A tryptophan on a surface loop is the most distinctive residue of this site on a bacterial peptidylprolyl isomerase. Near it lie a hydrophobic patch and a rim of polar side chains, all facing a helical minibinder of 77 residues. Every structure and outcome here comes from computation, and none from experiment.

The target sequence is MRASHILLEHKMKWPPSKQRHHRSQDDAERTMLEVRSRIVDGESFSDLAQTYSDCSSRSDGGDLGRFSHGQMVRKFSDAAFALEVGELSNLVHTEFGVHLILRTE

The starting binder is SVEEIERLIDELVEAFERRDEPEAKELLKRLVDQVRETDDQEVLRKLKRVLERLAPQAEGDLMLPLYGTFEVIEEKQ

The two are predicted to dock like this:
Amino acid sequence: MRASHILLEHKMKWPPSKQRHHRSQDDAERTMLEVRSRIVDGESFSDLAQTYSDCSSRSDGGDLGRFSHGQMVRKFSDAAFALEVGELSNLVHTEFGVHLILRTE
Amino acid sequence: SVEEIERLIDELVEAFERRDEPEAKELLKRLVDQVRETDDQEVLRKLKRVLERLAPQAEGDLMLPLYGTFEVIEEKQ
């Protein structure tokens, strides 16, 4: 499959040396709900990824390329593979933060 | 195979040193597949130590496959 995502990072549990974000989980969730609503209302996923995402893929509109089930962290992989092509996920939580996922292939 | 995993580890470390993110992503995806097929605990512990060393350097797209690989190793230990 192929998917794009937006990540809003918050407190990370692993690895211990990666505690660098000050955003709370509640703040990440509130911001992502607003972003999701804007996408549903017609704003570009790609543009919002470039504006909001904490991942380097933001410069590619959030594109992660192709991957098979289980090649990504489990919570992300399970959520992504539950999507139909073209479907936008609800908020997906990982140890890195909160994601929105758009399945593109 | 143990030999394939050891080769992929060397390539992964080099990709991180060059900051070759596309190569590192592909190597991590291949490592996940090899780890699922391997029960050799010594090579899995070696890979786990390498991933723990590389994880602080990983950002963006590399975090998902890197921690995905780590999760598969944990399942086998």

The binder's fourth helix runs across the site, placing its L64 against target L64, M72, F76 and F96, and its Y67 and F70 against that tryptophan, W14. Its second helix reaches target S56, R66, G70 and Q71. Changes always refer to binder residues, and each trial builds on the running best, initially this starting design.

Do E52I and Y67M together make a gain-of-affinity variant? No, they reduce predicted affinity. E52, in the third helix, only grazes target W14, but Y67 lies against target W14, P15 and F96 and hydrogen bonds to the W14 backbone. Methionine has neither the ring nor the hydroxyl, which may be the cost, although E52I could contribute. The variant cannot be placed reliably, so its new contacts are unknown.

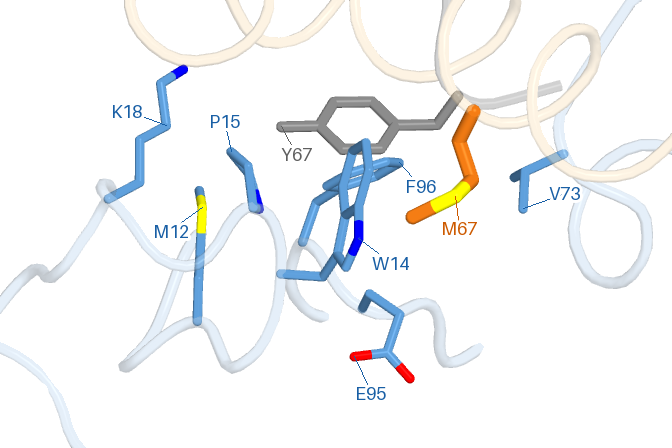
Y67M is shown near target W14, P15 and F96, with the old side chain gray, the new one orange and target residues blue. The close-ups each come from a single predicted structure, whose polar contacts are dashed; the text goes by what most predictions agree on, which may be fewer bonds.

Does E71M leave the binder binding better or worse than the running best? Far worse, by prediction. E71, in the fourth helix, rests on target V73 and hydrogen bonds to the backbone of R74. The methionine variant has no dependable modelled position, but we can infer that a carboxylate suits this backbone better than a greasy side chain does.

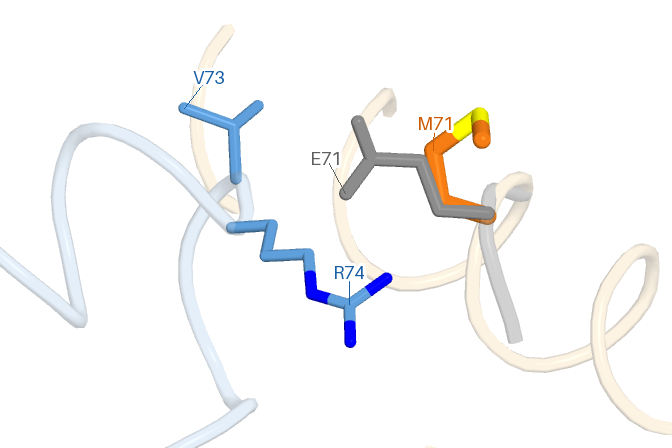
E71M is shown beside target V73 and R74.

Does the pair M63F and E71N weaken binding? Yes, it is predicted to, and again the binder's placement is uncertain. M63, in the fourth helix, leans on target F96, where a rigid ring might fit awkwardly. Asparagine is shorter than E71, uncharged, and may miss the target R74 backbone. Either change could be responsible.

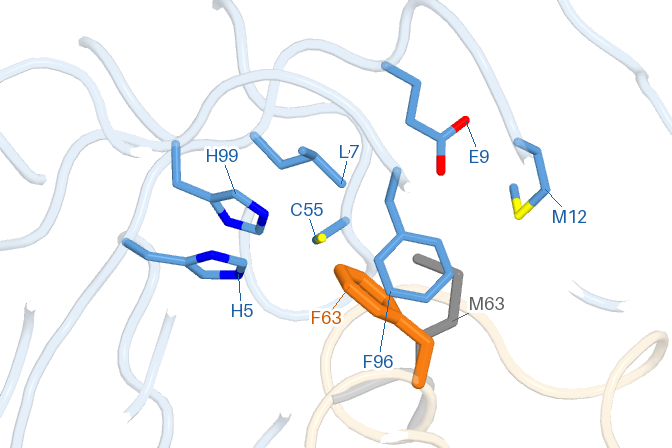
M63F is shown with target residues including M12, F96 and H99.

Does the R36T variant outperform the running best? No, they perform about alike in the model. R36, in the second helix, hydrogen bonds to the backbone of target G70, while the shorter threonine makes no lasting contact. That bond appears dispensable, but with no gain we keep R36.

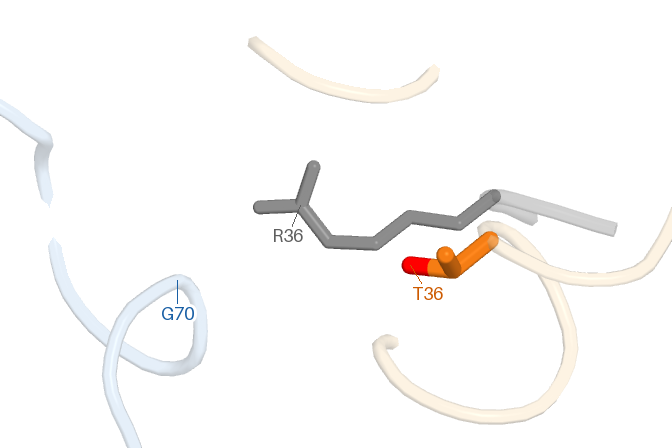
R36T is shown beside target G70.

What do A55Y and L64Q do to affinity? They lower it sharply in the prediction, leaving no trustworthy pose. Binder L64 fills the hydrophobic patch, and its backbone bonds to that of target V73. Glutamine would bring a polar amide into oily surroundings. Meanwhile A55, in the third helix, only brushes target W14, P15 and K18, where tyrosine might be too bulky. This trial cannot separate the explanations.

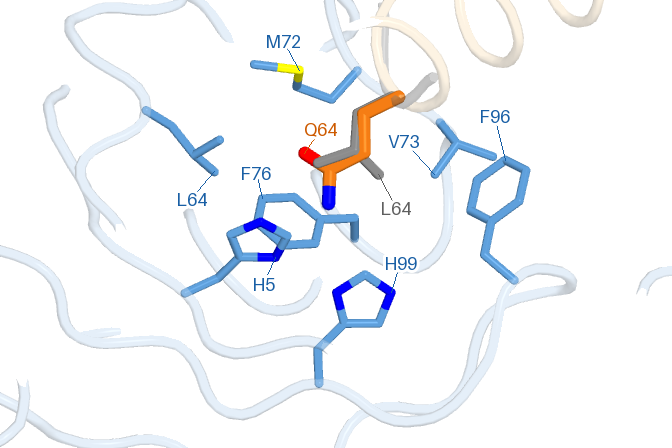
L64Q, with the variant laid onto the earlier design's pose, is shown among target L64, M72, V73, F76 and F96.

Is binding enhanced by D61W with E71F? No, computed binding is diminished, and the binder finds no reliable position. D61, early in the fourth helix, hydrogen bonds to target S57 and touches target L64, while E71 bonds to the target R74 backbone. Large aromatic rings probably substitute poorly for one or both carboxylates.

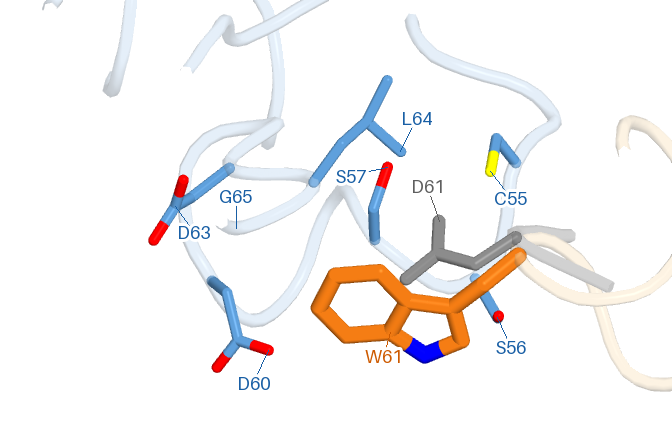
D61W is shown near target C55, S56, S57 and L64.

Is the combination of P22K and K25M a gain in affinity? Yes, predicted affinity improves greatly, and this becomes the running best. Both sit in the second helix. Neither proline nor lysine at 22 holds a steady target contact here. K25 skims target L64, and M25 skims both L64 and M72, while binder P56 now settles against target P15. Methionine may suit the edge of the hydrophobic patch, and removing proline may alter the helix, but such light contacts do not explain so large a gain.

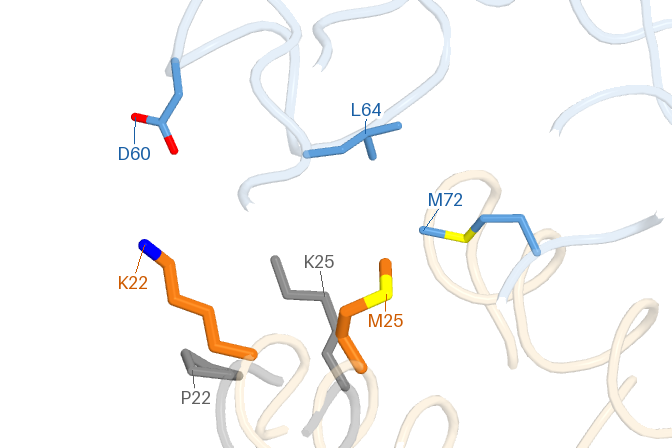
P22K and K25M are shown with target D60, L64 and M72.

With G68A, is binding better or worse? Better, the model says, so we carry it forward. G68, in the fourth helix, hardly reaches target M72 and V73, whereas alanine packs against M72. The added methyl group probably fills a small gap, and alanine also favors a helix more than glycine does. The gain comes even though binder K29 loses contact with target F67.

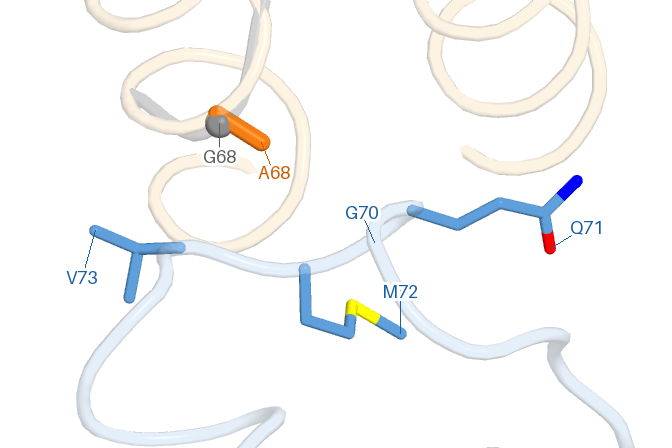
G68A is shown beside target G70, Q71, M72 and V73.

Do E52D and E59L weaken binding? Yes, predicted binding falls. In the running best, E52 lies against target W14, and E59, in a loop, hydrogen bonds to the side chain and backbone of target S56. The shorter aspartate only grazes W14, leucine cannot make those bonds, and binder D33 slips off target Q71. Lost reach and lost polarity are both plausible causes.

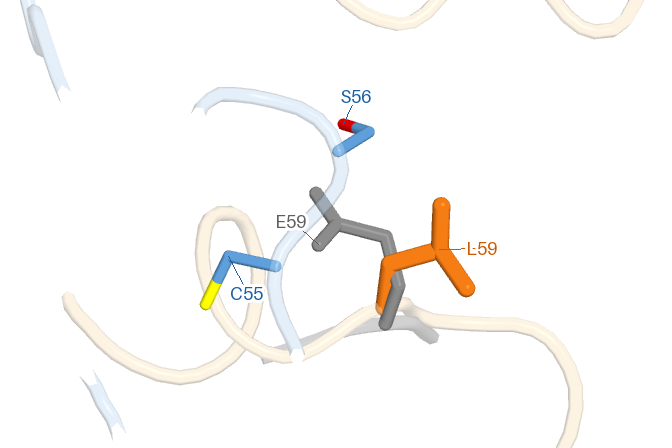
E59L is shown beside target C55 and S56.

Does the variant with E21Q and V32S outperform the running best? No, it is expected to underperform. In the second helix, E21 hydrogen bonds to target S56 and V32 rests on target Q71, and their replacements keep only faint contact. Binder K22 and K29 gain interactions, but binder L64, Y67 and E71 each give something up, suggesting that the disturbance spreads to the fourth helix.

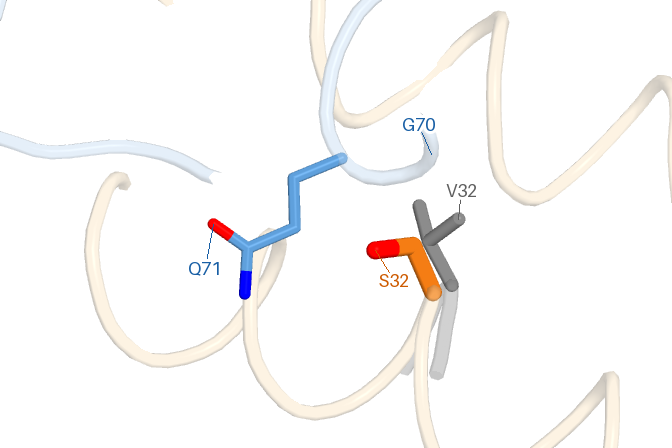
V32S is shown near target G70 and Q71.

What do L44F and M63A do to affinity? They leave computed affinity about unchanged, and neither is kept. Position 44, in the third helix, has no steady target contact either way. Alanine at 63 still touches target F96, so methionine's length seems unnecessary. Elsewhere, gains at binder K29 accompany losses at binder A58, L64 and Y67.

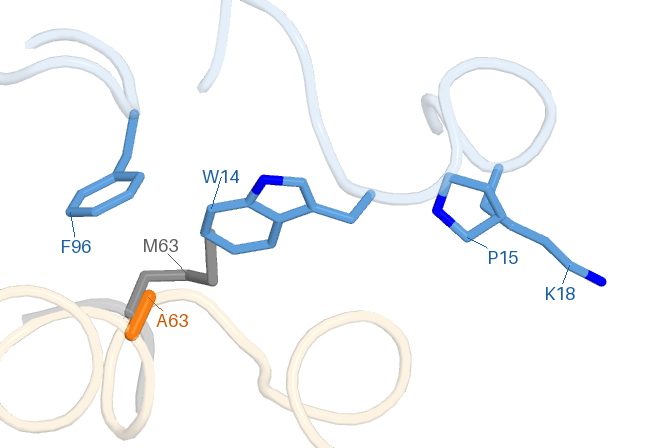
M63A is shown with target W14, P15, K18 and F96.

Is binding enhanced by D61Y with E71M? No, it is greatly diminished in the prediction. D61 now hydrogen bonds to target H5, S56 and S57. Tyrosine keeps the packing against target C55, S57 and L64 but none of those bonds. M71 loses hold of target V73 and R74, and binder E75 loses its salt bridge to R74. New packing elsewhere evidently does not compensate. Since E71M already fared badly alone, we cannot tell how much D61Y adds.

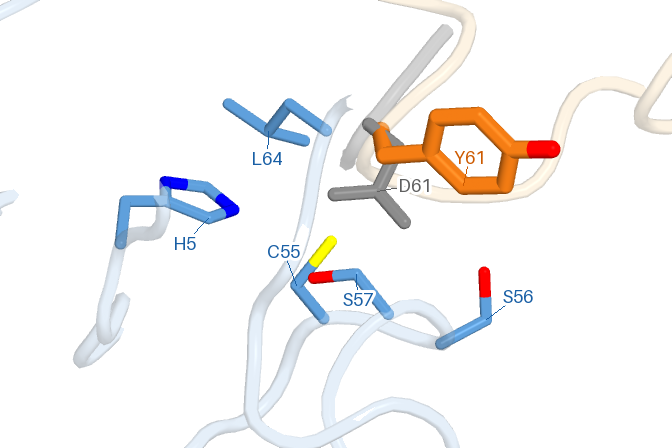
D61Y is shown among target H5, C55, S56, S57 and L64.

Is M63L a gain-of-affinity substitution? No, predicted affinity is essentially unchanged, so the running best stands. Leucine keeps methionine's contact with target F96 and adds target M12, while the salt bridge from binder E75 to target R74 disappears. The two hydrophobic side chains seem to serve similarly here.

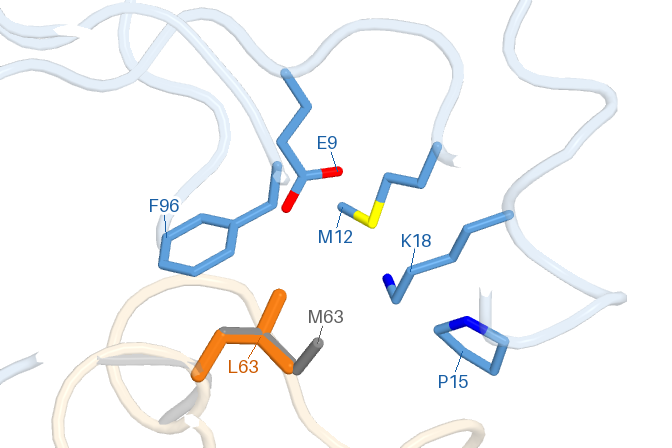
M63L is shown with target residues including M12 and F96.

Does R7K leave binding better or worse? Neither, as modelled binding looks about equal. Position 7 lies in the first helix, where neither side chain engages the target, and the swap preserves the positive charge. We keep R7.

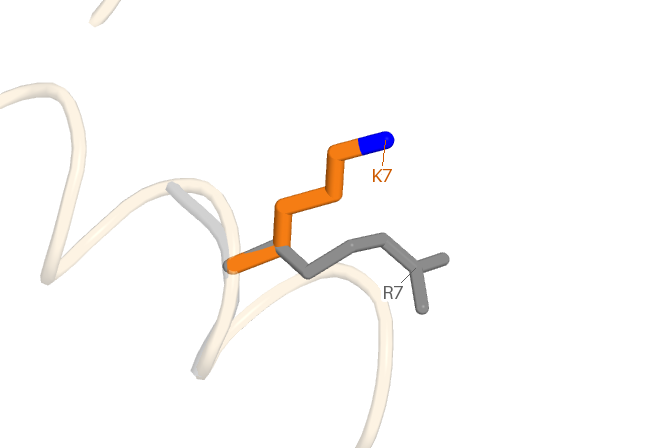
R7K is shown with no target residue close enough to be drawn.

Do E59Q and M63L weaken binding? No, computed binding looks about the same, and the pair is not adopted. Glutamine gives up the hydrogen bonds of E59 to target S56, while L63 touches target K18 as well as F96. Those bonds therefore seem less than essential, at least alongside L63.

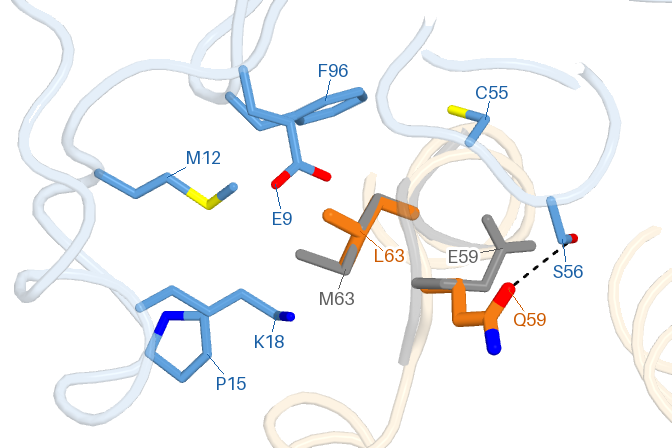
E59Q and M63L are shown with target residues including K18, S56 and F96.

Does the variant with M63L and L66I outperform the running best? Yes, it is predicted to, and both changes are carried forward. L63 rests on target F96 as methionine did, position 66 in the same helix makes no steady target contact before or after, and binder E71 loses its packing on target V73. The contacts do not explain the gain. M63L alone was neutral, so isoleucine may adjust the binder's own packing, by itself or together with L63.

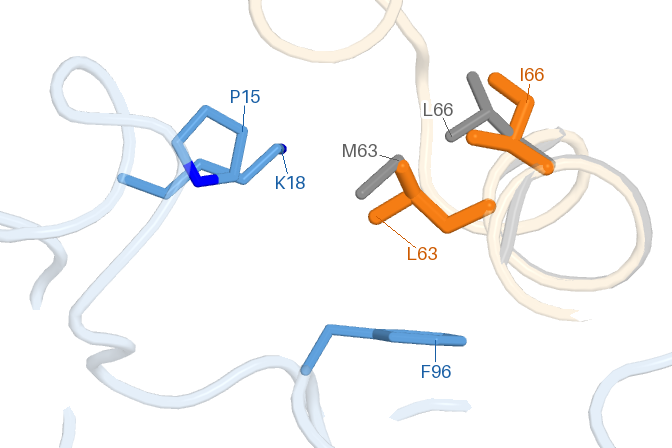
M63L and L66I are shown with target P15, K18 and F96.

This design is the overall best. It carries P22K, K25M, G68A, M63L and L66I, and is predicted to bind far better than the start, with a confidently modelled interface in which binder K22 forms a salt bridge to target D60.

Its sequence is SVEEIERLIDELVEAFERRDEKEAMELLKRLVDQVRETDDQEVLRKLKRVLERLAPQAEGDLLLPIYATFEVIEEKQ

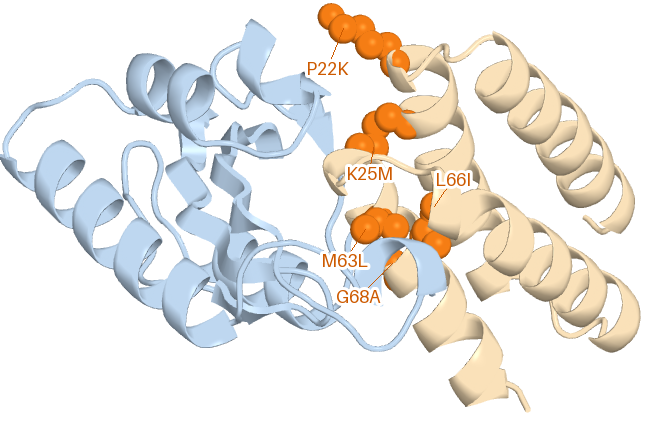
The final complex is shown with the target pale blue, the binder pale orange and side chains that differ from the start as orange spheres.

So what does this target want from a binder? The predictions favor a fourth helix with leucine at 64 in the hydrophobic patch, alanine at 68 against target M72, and aromatics at 67 and 70 by target W14, though 70 was never varied. Position 63 accepts several aliphatic side chains against target F96, with leucine favored when paired with I66. Around that core they favor carboxylates: D61 at target H5, S56 and S57, and especially E71 at the target R74 backbone. In the second helix they favor K22 with M25, and keeping E21 with V32, while R36 is replaceable. They argue most directly against methionine at 71. From paired changes, they also caution against bulky rings at 55, 61 or 71, a polar side chain at 64, and removing the ring at 67.